A minibinder against a Roseburia GGDEF domain

The starting design is an 87-residue minibinder that lays a β-sheet and nearby loops against a diguanylate cyclase (GGDEF) domain protein from Roseburia. All structures and binding effects described here are computed predictions, with no experimental measurement behind them.

Target sequence: MKMEEKAATDEMTGLYNKNKLLATIEKKTYDYQQVAIVYWDINRLKYVNDTYGHFAGDQMIVKVAQSIRIALGDAGMAFRYGGDEMLALIPGGTGETAEKMIKTWKQTLAAVQVDCEIPISAAVGYAIGEHEKLKNVIAEADRNMYACKHAGRNSTEK

Starting design: RIERLERLSGRDEDLAEQVERFLEEHIDEIIAEMREKDEPQVLVLPAPLDDGSTATLYIRHSPEPGKLLVFVDAGPDPGPQFSIDEN

Modelled complex:
Amino acid sequence: MKMEEKAATDEMTGLYNKNKLLATIEKKTYDYQQVAIVYWDINRLKYVNDTYGHFAGDQMIVKVAQSIRIALGDAGMAFRYGGDEMLALIPGGTGETAEKMIKTWKQTLAAVQVDCEIPISAAVGYAIGEHEKLKNVIAEADRNMYACKHAGRNSTEK
Amino acid sequence: RIERLERLSGRDEDLAEQVERFLEEHIDEIIAEMREKDEPQVLVLPAPLDDGSTATLYIRHSPEPGKLLVFVDAGPDPGPQFSIDEN
Repeated sequence: MKMEEKAATDEMTGLYNKNKLLATIEKKTYDYQQVAIVYWDINRLKYVNDTYGHFAGDQMIVKVAQSIRIALGDAGMAFRYGGDEMLALIPGGTGETAEKMIKTWKQTLAAVQVDCEIPISAAVGYAIGEHEKLKNVIAEADRNMYACKHAGRNSTEK
Repeated sequence: RIERLERLSGRDEDLAEQVERFLEEHIDEIIAEMREKDEPQVLVLPAPLDDGSTATLYIRHSPEPGKLLVFVDAGPDPGPQFSIDEN
């Protein structure tokens, strides 16, 4: 069991990997119609890697993944989609569900990084839709996250 | 009262046993403190381990009424998870 789950999980973070996400997208039988997708992109990962080394960057990735796992609880599935991108799928989730999860996540991220010298943050966005169109919901969550990321990178920020 | 949320083996099993003892020892204090918190607040507790190291516990309210969720951080790998039934 645990050896077989390694094929579906990201070893660094313990989240599901991209292959598991793709299998979930292709699933034709499901117990829910509406889904909430929350999408994250870790801020300044390249800068931290370049300045403080890859160990520091890996710590950022692990801490963001931890904060997502805690904030999600048993409400859904969380995935590491790329090096600095993570996603949560919440079966039956609504806008209210996604917003509460994000609020919990912000507090959890602060808690998991109390002993870290390098501040950790991530851009976040969400979208609601149907599982049948899950690829579209993911793309919309990504766009919403991207819009927030660019708003947060105004000329007044580093 | 305290339920493990996943099957564990190896190091994770030993860690889970130590954390479970800590939770059992402090369960009334944990429940009392969590009644003072609203979502989305998280309780953070250090749990001493037998080898002198510390596991960090993150405790939050479950969407299921009357339950708490416990997450364990004892290193780079994800740790075990528990639920606490408040009743």

From the sheet, the binder's Tyr58, Arg60 and Phe71 converge on the target's Ile70, while its Asp73 meets the target's Lys63 and Gln66. In the binder's loops, Pro40 and Gln41 reach the target helix bearing Gln107, and Pro78 rests against the target's Gly14 and Arg69. Each round edits the current lead, initially this design, and is compared with it.

In the first round, Pro63→Ala is predicted to be very helpful. This loop proline only grazes the target's Asp74, whereas alanine forms a backbone hydrogen bond to it, plausibly because it has the amide hydrogen that proline lacks. The binder's Ser62 also bonds to that aspartate, and its Val42 and Arg60 gain contacts with the target's Ile70 and Gly73, respectively. Its Gln41 loses a backbone bond to the target's Gln107. This variant becomes the current lead.

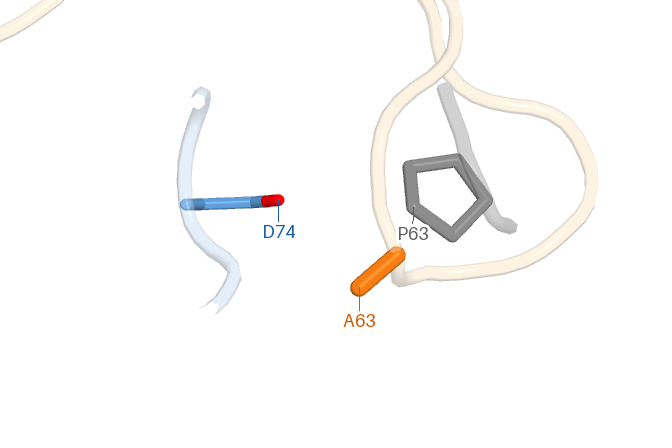
Pro63→Ala beside the target's Asp74, with the old side chain in gray, the new one in orange and target residues in blue. These views use one predicted model apiece and draw its polar contacts as dashes; the text goes by what most predictions agree on, which may be fewer bonds.

Tyr58→Ala is expected to give a much weaker binder, and is dropped. From the third strand, tyrosine covers the target's Ile70 and Val112; with alanine, no reliable binding arrangement emerges. A methyl group probably leaves too much of this hydrophobic patch uncovered.

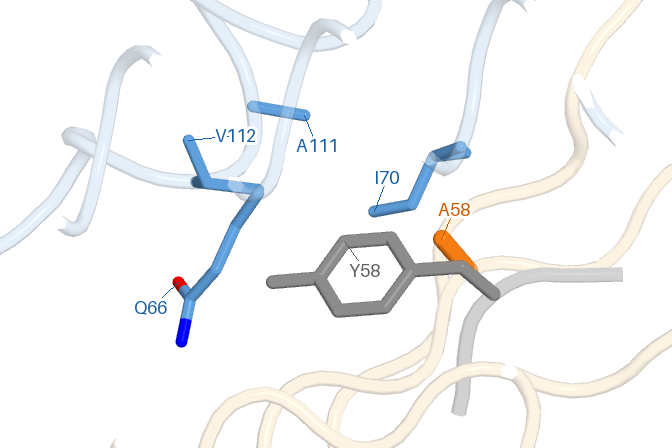
Tyr58→Ala with the target's Gln66, Ile70, Ala111 and Val112.

Val44→Trp, on the second strand, is predicted to be harmful and is not kept. Tryptophan settles against the target's Ala111, which valine only brushes. Around the target's Arg69, the binder's Pro78 gains a contact, but its Asp77 loses a backbone hydrogen bond. The large ring may disturb the fit more than its added contact repays.

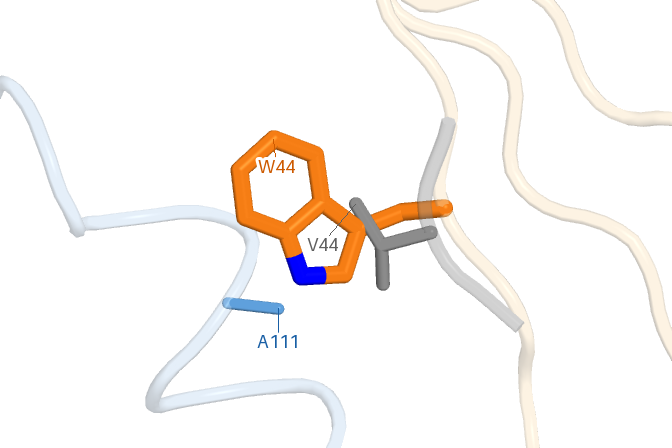
Val44→Trp next to the target's Ala111.

Pro78→Glu is predicted to be harmless but no improvement, so the current lead stands. The loop proline lies against the target's Gly14, while glutamate only skims Gly14 and Arg69. The acid forms no salt bridge with that arginine, and the proline's contact appears dispensable.

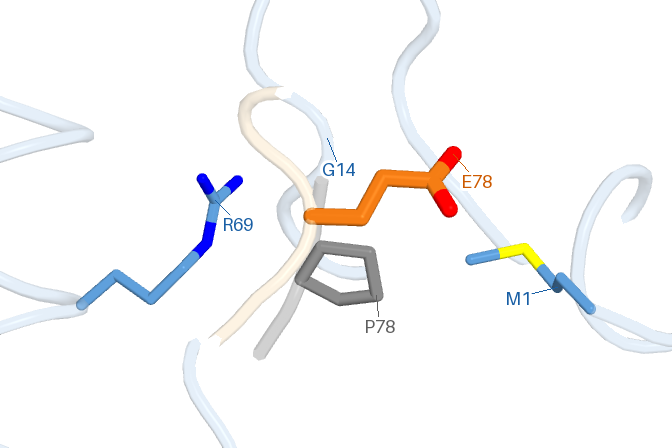
Pro78→Glu with the target's Met1, Gly14 and Arg69.

With Leu69→Asn, the design is expected to be a weaker binder, and the edit is discarded. Leucine, on the fourth strand, rests on the target's loop at Gly73 and Asp74, which the smaller, polar asparagine scarcely reaches. The binder's Asp73 gains contact with the target's Gln66, but the Asp77 bond to the target's Arg69 goes. The loop seems to favor a nonpolar cover.

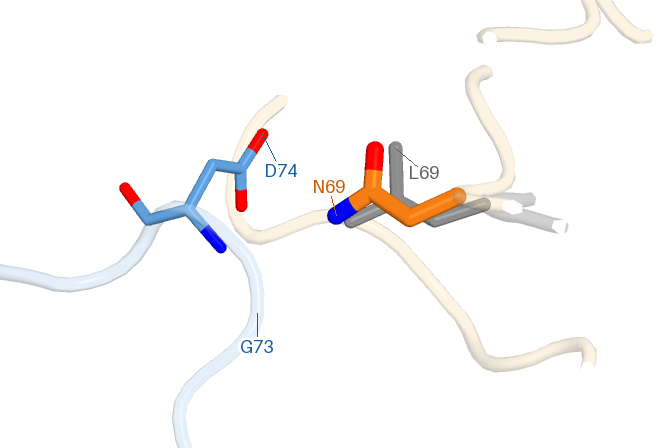
Leu69→Asn facing the target's Gly73 and Asp74.

Phe71→Ile, on the same strand, is predicted to be harmful and is set aside. In the current lead, phenylalanine spans the target's Arg69 and Ile70. Isoleucine retains only Ile70, and the binder's Asp77 again loses its bond. Hydrophobicity alone appears insufficient here, with the ring's breadth probably needed to reach both residues.

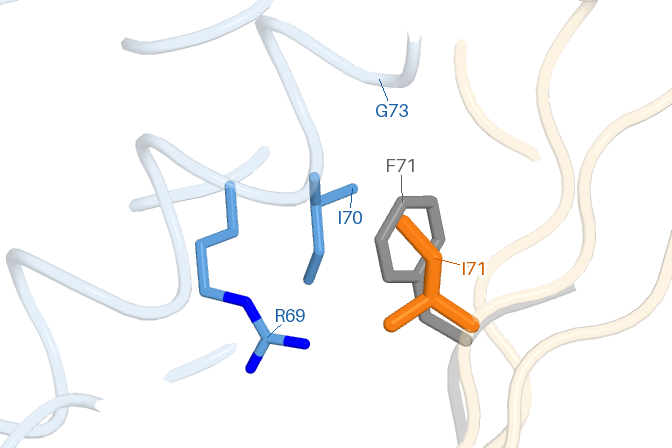
Phe71→Ile with the target's Arg69, Ile70 and Gly73.

Ser62→Glu is expected to make a far weaker binder and is rejected. The loop serine hydrogen-bonds to the target's Asp74, whereas glutamate brings a second negative charge up to it. The backbone bonds from the binder's Ala63 and Asp77 vanish too. Repulsion, together with the longer side chain, likely dislodges the loop.

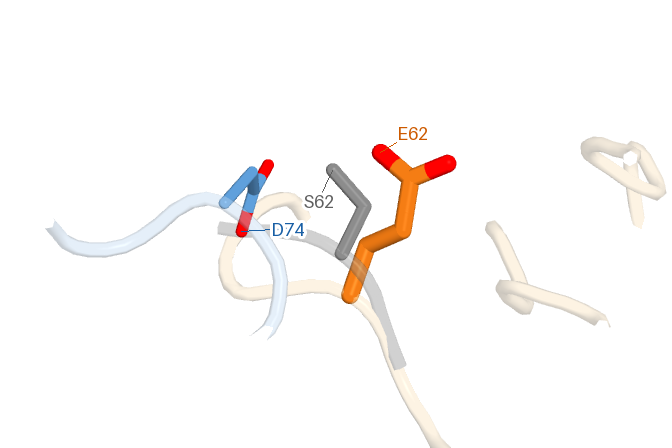
Ser62→Glu beside the target's Asp74.

Gln81→Glu, on the fifth strand, is predicted to be helpful and enters the current lead. Glutamine has no lasting contact with the target, but glutamate forms a salt bridge with its Arg69. The binder also repositions, its Asp73 settling against the target's Gln66 and its Asp77 giving up the bond to Arg69. Either the charge pairing or the new seating could contribute.

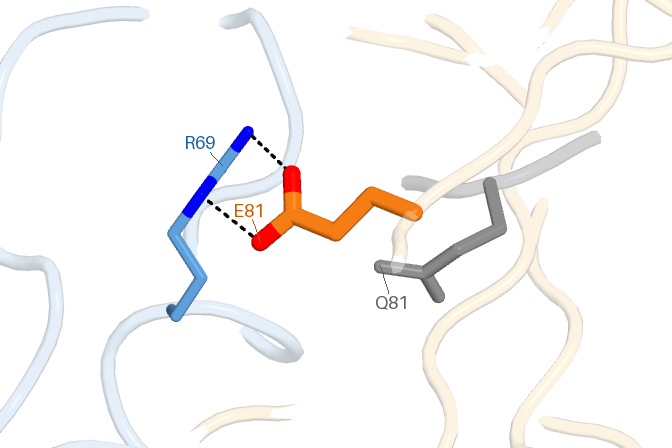
Gln81→Glu near the target's Arg69.

Tyr58→Val is predicted to be very harmful, and tyrosine stays. Valine touches the target's Ile70 but misses Val112. The binder's Val44 gains contact with the target's Ala111, while its Val42 parts from Ile70. Taken with the alanine result, this suggests that position 58 needs enough reach to bridge the two target helices.

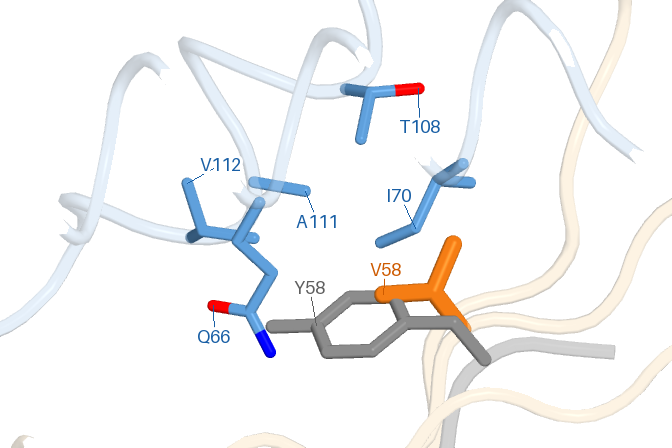
Tyr58→Val with the target's Gln66, Ile70, Thr108, Ala111 and Val112.

Glu81→Trp is expected to leave binding about the same, and glutamate is retained. Tryptophan finds no consistent partner, so the salt bridge to the target's Arg69 disappears, as does the close contact between the binder's Asp73 and the target's Gln66. The bridge therefore seems optional, and the contacts do not explain why both residues fare better than glutamine.

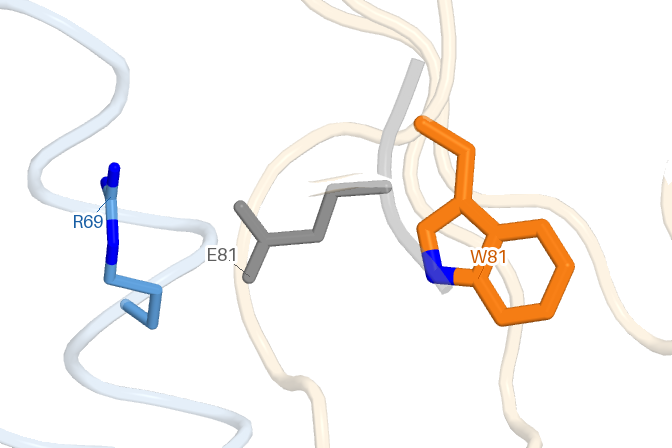
Glu81→Trp near the target's Arg69.

Arg60→Tyr is expected to yield a much weaker binder and is not adopted. From the third strand, arginine hydrogen-bonds to the backbone of the target's Ile70 and Ala71 and lies against Gly73. With tyrosine, the complex cannot be modelled reliably. The lost bonds, the rigid ring or both could be responsible.

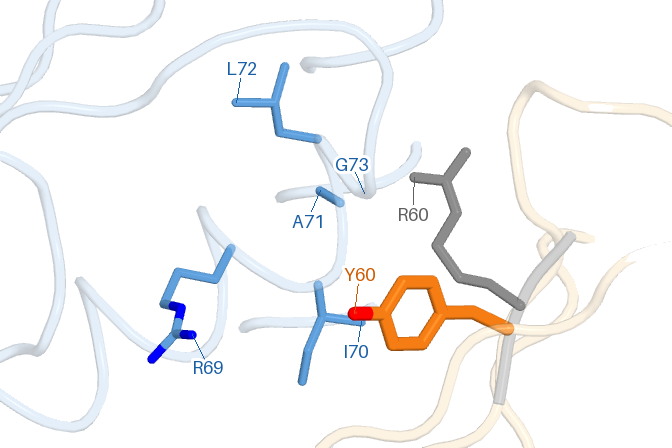
Arg60→Tyr with the target's Arg69, Ile70, Ala71, Leu72 and Gly73.

Asp14→Ala + Arg60→Val + Glu64→Arg is expected to give a stronger binder, and all three edits join the current lead. Binder position 14, in the first helix, stays clear of the target, and loop position 64 only grazes the target's Asp74 with either charge. Val60 gives up the arginine's bonds and lightly touches the target's Ile70 and Thr104. As the binder resettles, its Gln41 meets the target's Lys103 and Thr104 and regains the backbone bond to Gln107, while its Val42 and Asp73 loosen from the target's Ile70 and Gln66. No single edit can be credited, but the arginine's bonds appear expendable in this combination.

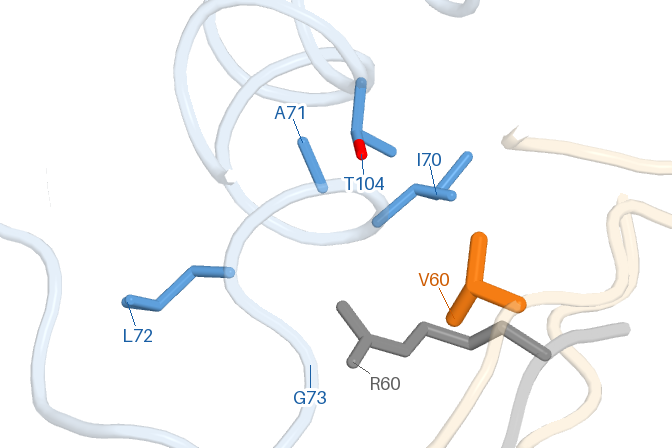
Arg60→Val with the target's Ile70, Ala71, Leu72, Gly73 and Thr104.

Glu6→Arg is predicted to be harmless, with no gain, and is left out. The loop glutamate makes no persistent contact, while arginine puts a positive charge near the target's Arg69. A flexible, exposed position may explain why this costs so little.

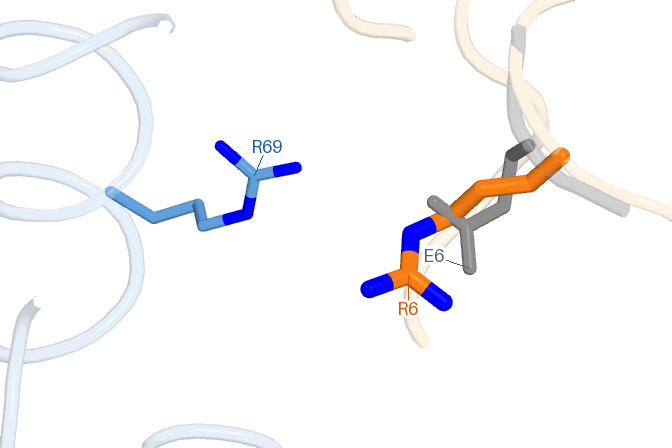
Glu6→Arg near the target's Arg69.

Gly10→Ser + Val42→Ala + Leu69→Val is predicted to be very harmful, and none is kept. Binder loop position 10 remains off the interface. Ala42 loses valine's contact with the target's Gln107 and only brushes Thr108, while Val69 keeps the target's Asp74 but loses Gly73. The binder's Gln41 slips from the target's Lys103 and Thr104, and its Arg7 nears the like-charged Arg69. New contacts from the binder's Leu8 and Pro40 do not compensate. Shrinking two interface side chains is a plausible cause, though the edits cannot be separated.

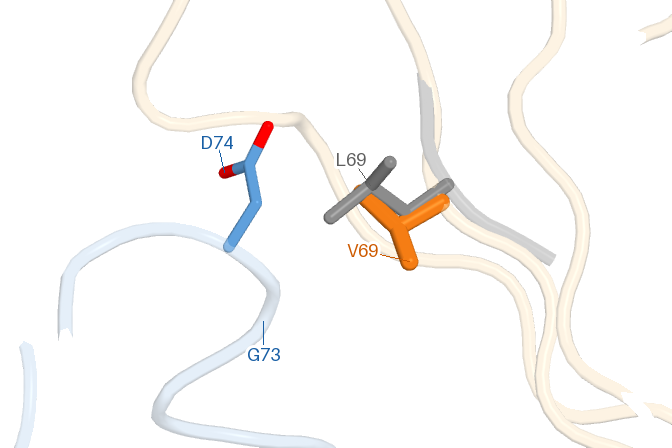
Leu69→Val facing the target's Gly73 and Asp74.

Val60→Phe is expected to produce a far weaker binder, so valine remains. Valine sits lightly by the target's Ile70 and Thr104, whereas phenylalanine yields no dependable complex. Since tyrosine fares similarly, the site probably accommodates a small or flexible side chain but not an aromatic ring.

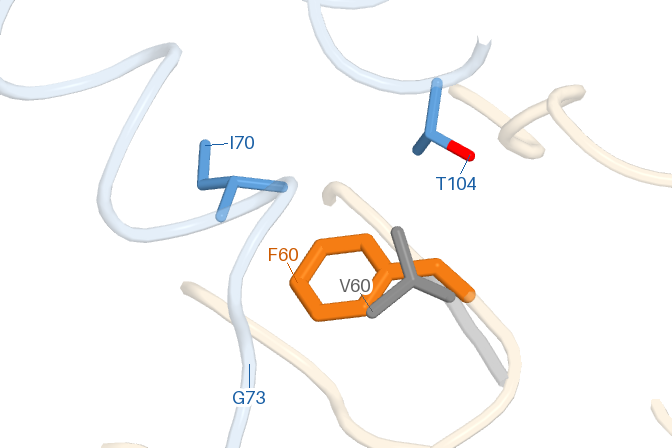
Val60→Phe laid onto the earlier design's pose, with the target's Ile70, Gly73 and Thr104.

The best design overall carries Asp14→Ala + Arg60→Val + Pro63→Ala + Glu64→Arg + Gln81→Glu. It is expected to be a much stronger binder than the starting design, and its interface is modelled with confidence.

Final design: RIERLERLSGRDEALAEQVERFLEEHIDEIIAEMREKDEPQVLVLPAPLDDGSTATLYIVHSARPGKLLVFVDAGPDPGPEFSIDEN

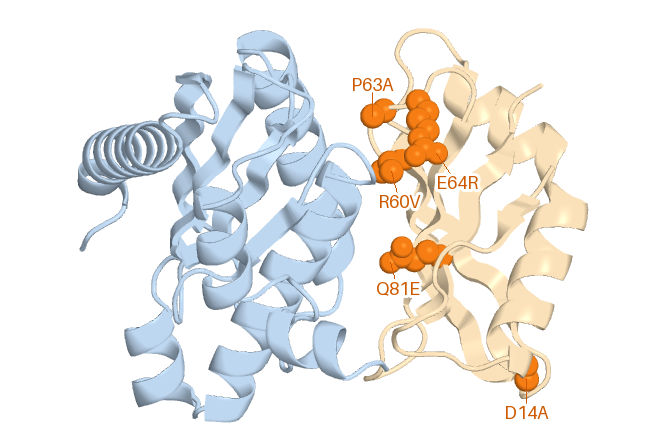
The whole final complex, with the target in pale blue, the binder in pale orange and side chains that differ from the start as orange spheres.

For this target, the predictions favor broad aromatic side chains at two binder positions: Tyr58 over the target's Ile70, Ala111 and Val112, and Phe71 over its Arg69 and Ile70. At the target's loop, they favor a small hydrogen-bond donor at binder position 62 and a free backbone amide at 63, both serving Asp74, with the binder's Leu69 covering the target's Gly73 and Asp74. The binder's Gln41 and Val42 hold the helix around the target's Gln107, and its Asp73 bonds to the target's Gln66, though these roles are not tested singly. Binder position 81 can pair with the target's Arg69 as glutamate, but tryptophan does about as well.

On the binder, the predictions argue against smaller side chains at 58 and 71, asparagine at 69, proline at 63, an acid at 62, aromatic rings at 60 and tryptophan at 44.